Side-chain swaps in a nanobody designed against human HMCES

The target was human abasic site processing protein HMCES.

Target sequence: CGRTSCHLPRDVLTRACAYQDRRGQQRLPEWRDPDKYCPSYNKSPQSNSPVLLSRLHFEKDADSSERIIAPMRWGLVPSWFKESDPSKLQFNTTNCRSDTVMEKRSFKVPLGKGRRCVVLADGFYEWQRCQGTNQRQPYFIYFPQIKTEKSGSIGAADSPENWEKVWDNWRLLTMAGIFDCWEPPEGGDVLYSYTIITVDSCKGLSDIHHRMPAILDGEEAVSKWLDFGEVSTQEALKLIHPTENITFHAVSSVVNNSRNNTPECLAPV

Starting nanobody, numbered sequentially along the chain: EVQLVESGGRLVRTGGSLRLSCAASGFTFSSYDMGWFRQAPGKEREVVAAISWSGGSTWHADFVKGRFTISRDNAKNTVYLQMNSLKPEDTAVYYCATELYDYSGPSYDYWGQGTQVTVSS

Modelled complex:
Amino acid sequence: CGRTSCHLPRDVLTRACAYQDRRGQQRLPEWRDPDKYCPSYNKSPQSNSPVLLSRLHFEKDADSSERIIAPMRWGLVPSWFKESDPSKLQFNTTNCRSDTVMEKRSFKVPLGKGRRCVVLADGFYEWQRCQGTNQRQPYFIYFPQIKTEKSGSIGAADSPENWEKVWDNWRLLTMAGIFDCWEPPEGGDVLYSYTIITVDSCKGLSDIHHRMPAILDGEEAVSKWLDFGEVSTQEALKLIHPTENITFHAVSSVVNNSRNNTPECLAPV
Amino acid sequence: EVQLVESGGRLVRTGGSLRLSCAASGFTFSSYDMGWFRQAPGKEREVVAAISWSGGSTWHADFVKGRFTISRDNAKNTVYLQMNSLKPEDTAVYYCATELYDYSGPSYDYWGQGTQVTVSS
């Protein structure tokens, strides 16, 4: 997973993240650093995207089932990194393979501290390799969405009314992530950054790409992944597996250029 | 650090043979597809051959089919291009390339510096 869409305005995104705490109370996640949220149809590594994490990471004695939402940098910067510029990191931390997570210091250490997060997106993109050409077919991949008579069509975003019909009740993709906190050696704010855990693709995606993000399908999985106060690393890792509960459609090559931030990026072709 | 280092390019006569090698480091080589590309002066880079991560599937462009063979040795982190029946039009800089680690993109993301193959009459 190396490209996502996360374009919802903050208020719509926040409502889509409504949840129940362990006592059954309906809540919205509390934002940290909301001004760093940069919505786009076309998010790439090193950009900020919103993630969910337990309140317990920020407040001693907090209920670990309560959620914070915060923008974090995509591409985990380990806490031990010594250079002043994160772009000088000499290994790619955009993704973390599930089969080696406990063997890589950059991921094992923060995971052992309970630094689990849920990465939010409208969906993600992958490029299918086609025989006989060097051109690739991009796809937009997302949770199946509940359709009603009032539902709009993806890609027919020519009016605010149609946009609302598609996106107002969109089920956000929820991917398992690991984050870390890096203190720049020259001082300044602590950098929060994340990696997305990957697994072998399910059968339904295997013709597009052989790997997929680890998707947390449903509130039980999301709650257990986030709750490092009650759910051990060993138990949390049992949540990391492929899912067949996914759908996709082909999109145009507009998405290829990461500077393109329009609804056409995810419109069906 | 991801590195791809091509070698084996040289001057050969028409009809000759040559084997190119590409040594890879800085990533889990056996997890990723590899490709060979070439670029003649003033022309766009074009794909020559591709091989799957396991070596179980290969593809060759029609203009080299039957003459070139891609292969890999995952134990040595190396991909090869065996080039037979060389023609003057095969003269180019040959590059090996791979994708980003666990995800796909619009193009290959990591490239070697290239090795020059020159075919004389």

All structures and effects on binding described here, however reasonable they appear, were computed and not measured.

The first variant, V47F+E99D, left predicted binding about the same. It enlarged a hydrophobic framework side chain and shortened an acidic one in CDR3. The nanobody could not be placed reliably on the target before or after, so there were no contacts to interpret, and the starting design remained the parent sequence.

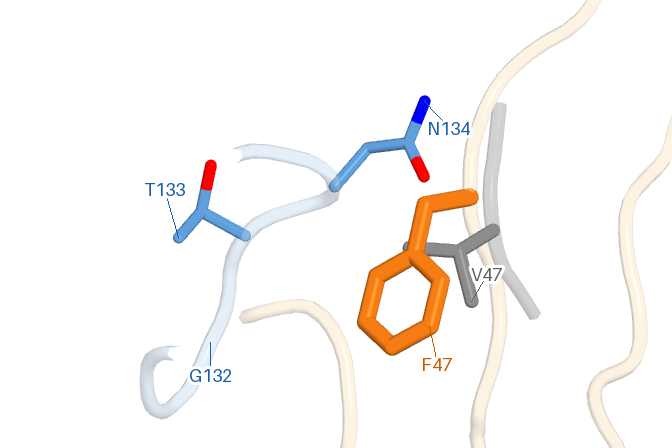
V47F is shown near target G132, T133 and N134, with the old side chain gray, the new one orange and target residues blue. Here and below, any dashes link polar atoms that lie close in one sampled model; some don't hold up in repeat predictions, and the text doesn't count them.

With E99W, the modelled interface was as poor as before. Exchanging the CDR3 carboxylate for a large aromatic ring still gave no dependable binding geometry, and the swap was dropped.

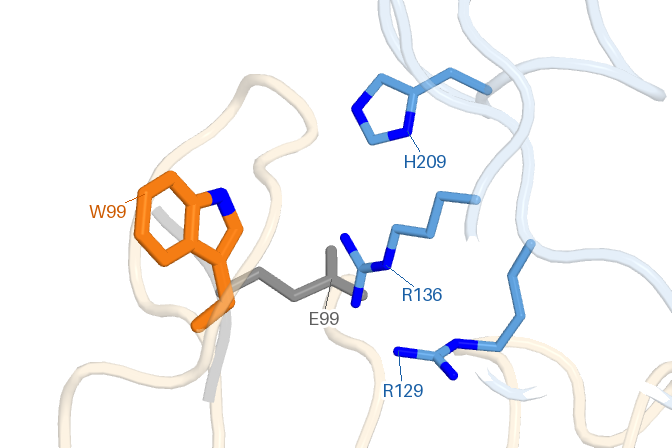
E99W is shown with target R129, R136 and H209.

V47F+W59D+H60Y increased predicted affinity and became the parent sequence. The nanobody now adopted a defined position, with framework F47 resting against target G132, T133 and N134. In CDR2, D59 lay against target Q131 and hydrogen-bonded to the backbone of G132, which framework Y60 only grazed. An aromatic face and a small hydrogen-bond acceptor plausibly suited this loop, where glycine leaves the backbone accessible. No single swap could be credited, and V47F had been insufficient alongside E99D.

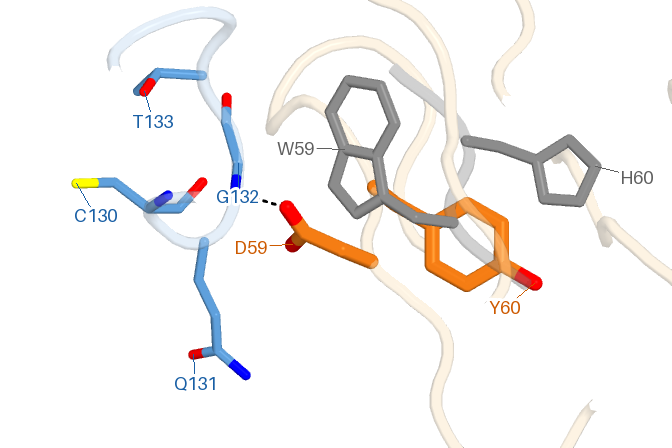
W59D and H60Y are shown with target C130, Q131, G132 and T133.

S31D+A61S made little difference to predicted affinity and was not retained. In CDR1, S31 had no stable target contact, and D31 only brushed target R97 and H210, without forming a salt bridge. Framework residue 61 stayed at the margin of target G132. Binder A50 gained a contact with target R129, to no evident benefit.

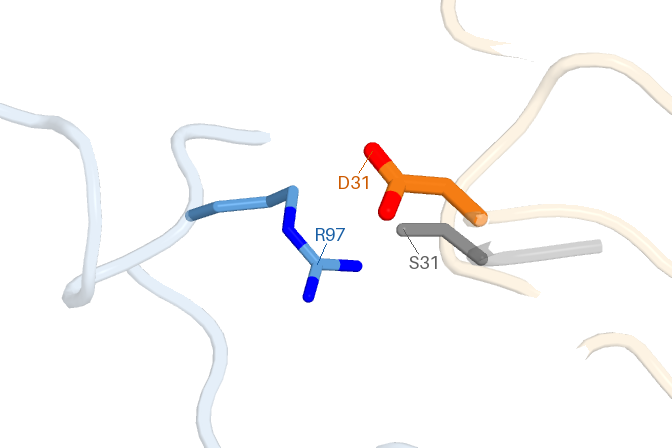
S31D is shown beside target R97.

For R13Q+Y95F+S104W, predicted binding was essentially unchanged, and the parent sequence stood. Neither framework position engaged the target. In CDR3, S104 had hydrogen-bonded to target E126 and the W127 backbone while contacting W127 and H209. W104 kept only its backbone hydrogen bond to E126 and lay against target R129, H209 and H210. The added contact surface may have offset the lost hydroxyl.

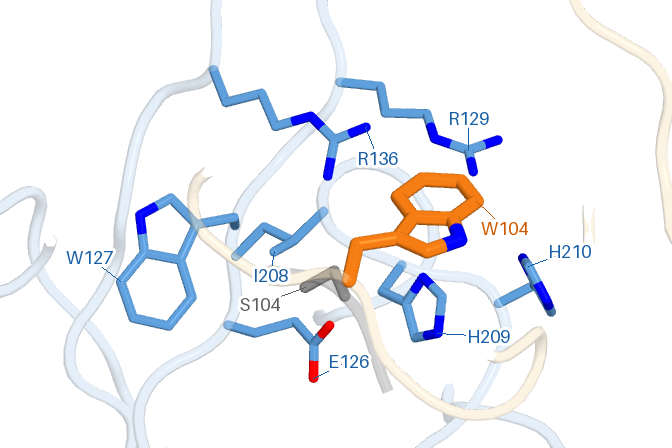
S104W is shown among target E126, W127, R129, H209 and H210.

D33Q+S104L+P106I neither improved nor degraded the modelled interface appreciably, and was set aside. In CDR1, the salt bridge from D33 to target R129 gave way to a contact between Q33 and target F91. L104 lost the serine's hydrogen bonds and met target W127, R136 and N256, while I106 kept the proline's contact with W127 but not with N256. Because the nanobody docked differently, the result did not show that the original contacts were dispensable in the parent geometry.

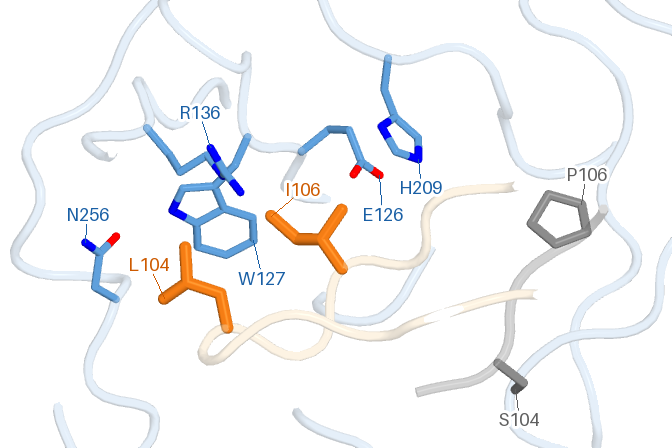
S104L and P106I are shown with target E126, W127, R136 and N256, the previous binder being superimposed on the new pose.

Predicted binding was stronger with A50L+F63S, and both swaps were carried forward. In CDR2, A50 had lacked a persistent contact, whereas L50 reached target R129, the partner of binder D33. Leucine can cover the aliphatic part of an arginine while leaving its charged end free to pair. This was the likelier source of the gain, since framework residue 63 stayed out of contact, although the swaps were not tested separately.

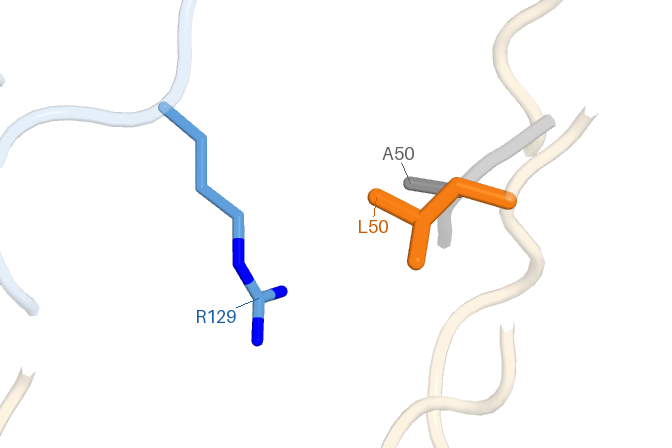
A50L is shown beside target R129.

V64A+A92G had no appreciable effect on predicted affinity and was not kept. Both swaps trimmed framework side chains outside the interface. Binder F47 acquired a contact with target R129, but no advantage followed.

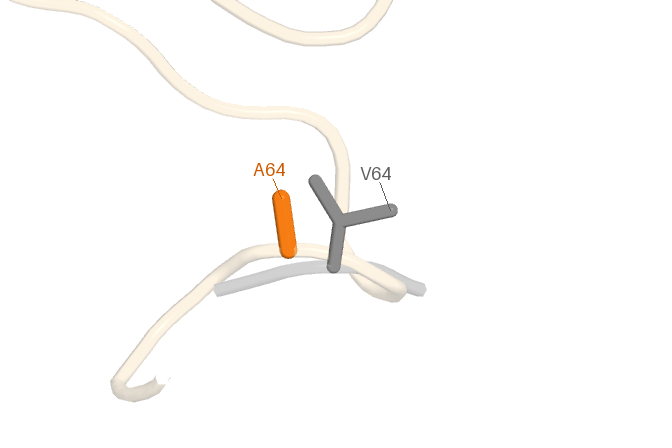
V64A is shown, with no target residue near enough to draw.

With Y103M+S104V, the modelled interface deteriorated sharply, and the variant was discarded. In CDR3, Y103 had rested on target C1, G2 and T94, and S104 had hydrogen-bonded to target E126 and W127. After the swaps, no reliable placement remained. Since earlier variants had tolerated tryptophan and leucine at position 104, loss of the tyrosine ring at the target's N terminus was the more probable cause. A specific penalty from valine, whose branching restricts the backbone, could not be excluded.

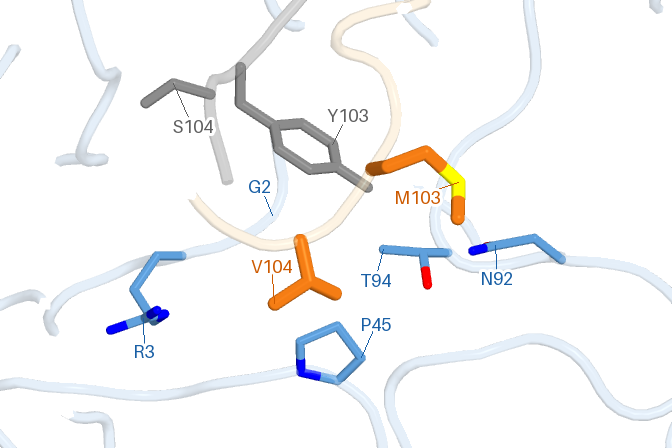
Y103M and S104V are shown with target G2, R3, N92 and T94, the previous binder being overlaid on the new pose.

S30D+S31D left predicted binding much as it was, and the parent sequence was retained. Neither CDR1 position held a lasting target contact as serine or aspartate, so the added negative charges apparently had no partner.

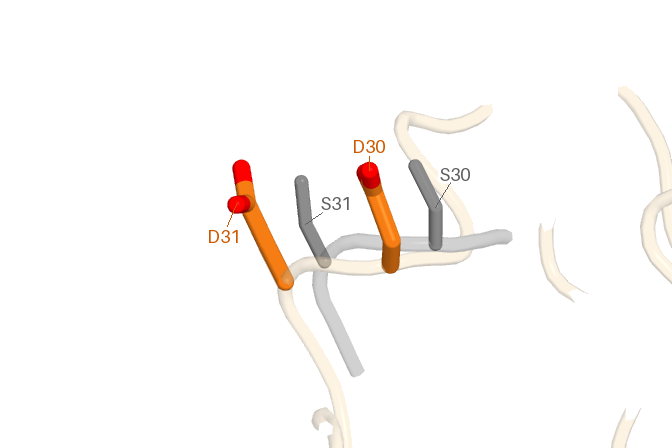
S30D and S31D are shown, with no target residue in range.

K43Q+A61S+L100D was expected to enhance affinity and became the parent sequence. In CDR3, L100 had made no consistent contact, whereas D100 hydrogen-bonded to target N92. Neighbouring contacts also changed: binder Y101 settled against target R97 and R211 and formed a backbone hydrogen bond to H210, while binder D102 lost its salt bridge to R97. Framework residue 43 stayed out of contact, and A61S, still only skimming target G132, had already appeared in a neutral variant. L100D was thus the most plausible contributor, perhaps by altering how the loop sat against this polar, basic surface.

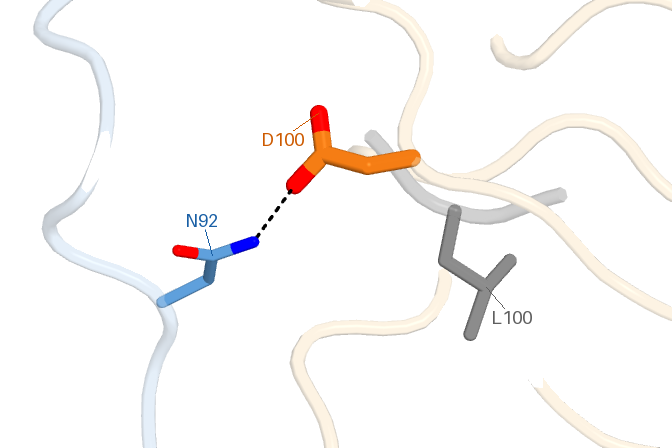
L100D is shown beside target N92.

Predicted affinity decreased greatly with D102S+P106L, which was rejected. Binder D102 had formed a salt bridge with target R211, a hydrogen bond with T198 and a backbone-to-backbone hydrogen bond with C1, while P106 had lain against target W127 and N256. The variant had no trustworthy docked position. Serine cannot replace the charge pairing, and leucine removes the proline's constraint on CDR3. The earlier tolerance of P106I pointed towards D102S as the cause, but only tentatively, because that variant had docked differently.

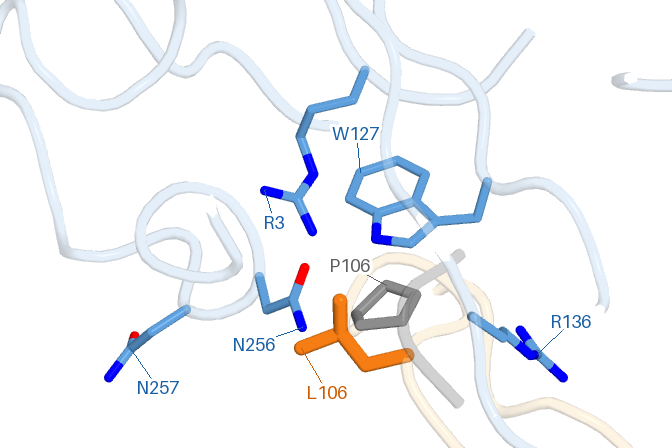
P106L is shown with target R3, W127, R136, N256 and N257.

V64A, tried alone, left predicted affinity about level and was not adopted. This framework position again made no stable contact. Elsewhere, binder R45 gained a backbone hydrogen bond to target N134, binder F37 lost its contact with that residue, and the hydrogen bond from D100 to target N92 disappeared. These changes either balanced out or mattered little.

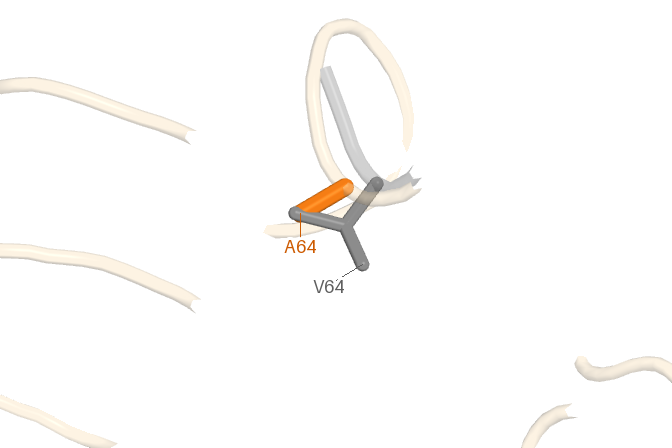
V64A is shown with the previous binder superimposed on the new pose and no target residue near enough to draw.

A92G alone gave predicted binding comparable to that of the parent sequence, which was kept. Binder residue 92, in the framework, did not engage the target in either form. Binder D100, D102 and Y103 nevertheless lost, respectively, a hydrogen bond to target N92, a backbone hydrogen bond to C1 and a contact with G2. The D100 hydrogen bond had now vanished twice without a clear cost, suggesting that it did not by itself explain the earlier gain.

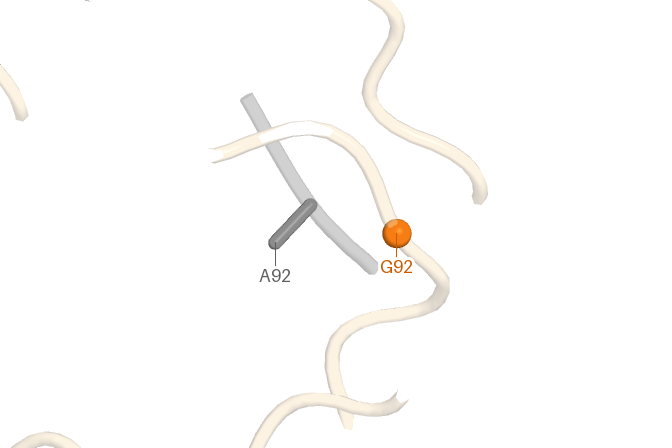
A92G is shown, with no target residue in range.

The best design overall was V47F+W59D+H60Y+A50L+F63S+K43Q+A61S+L100D. Its predicted binding was far stronger than that of the starting nanobody, and its interface was modelled with moderate confidence.

Final sequence: EVQLVESGGRLVRTGGSLRLSCAASGFTFSSYDMGWFRQAPGQEREFVALISWSGGSTDYSDSVKGRFTISRDNAKNTVYLQMNSLKPEDTAVYYCATEDYDYSGPSYDYWGQGTQVTVSS

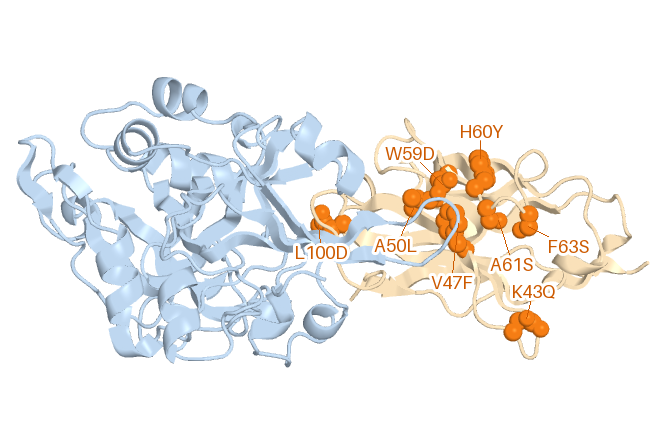
The final complex is shown with the target pale blue, the binder pale orange and side chains that differ from the start as orange spheres.

Taken together, the predictions favored acidic side chains facing the target's arginines, with hydrophobic ones alongside. Binder D33 and E99 paired with target R129, which L50 also contacted, and E99 paired with target R136, against which Y108 lay. The target loop from Q131 to N134 was held by aromatic F37 and F47 and the small acceptor D59. In CDR3, the favored pattern was aspartate at 100, tyrosine at 101 against target R97, H210 and R211, aspartate at 102 for target R211 and T198, and tyrosine at 103 against the target's N terminus. Binder S104 and P106 completed the interface around target W127, with position 104 also accommodating tryptophan at no clear gain or cost.

The predictions argued against replacing Y103 together with S104, or D102 together with P106, with the aromatic ring at 103 and the carboxylate at 102 the likeliest features to need preserving. They gave no reason to add unpaired acidic residues at binder positions 30 and 31, or to trim framework positions 64 and 92.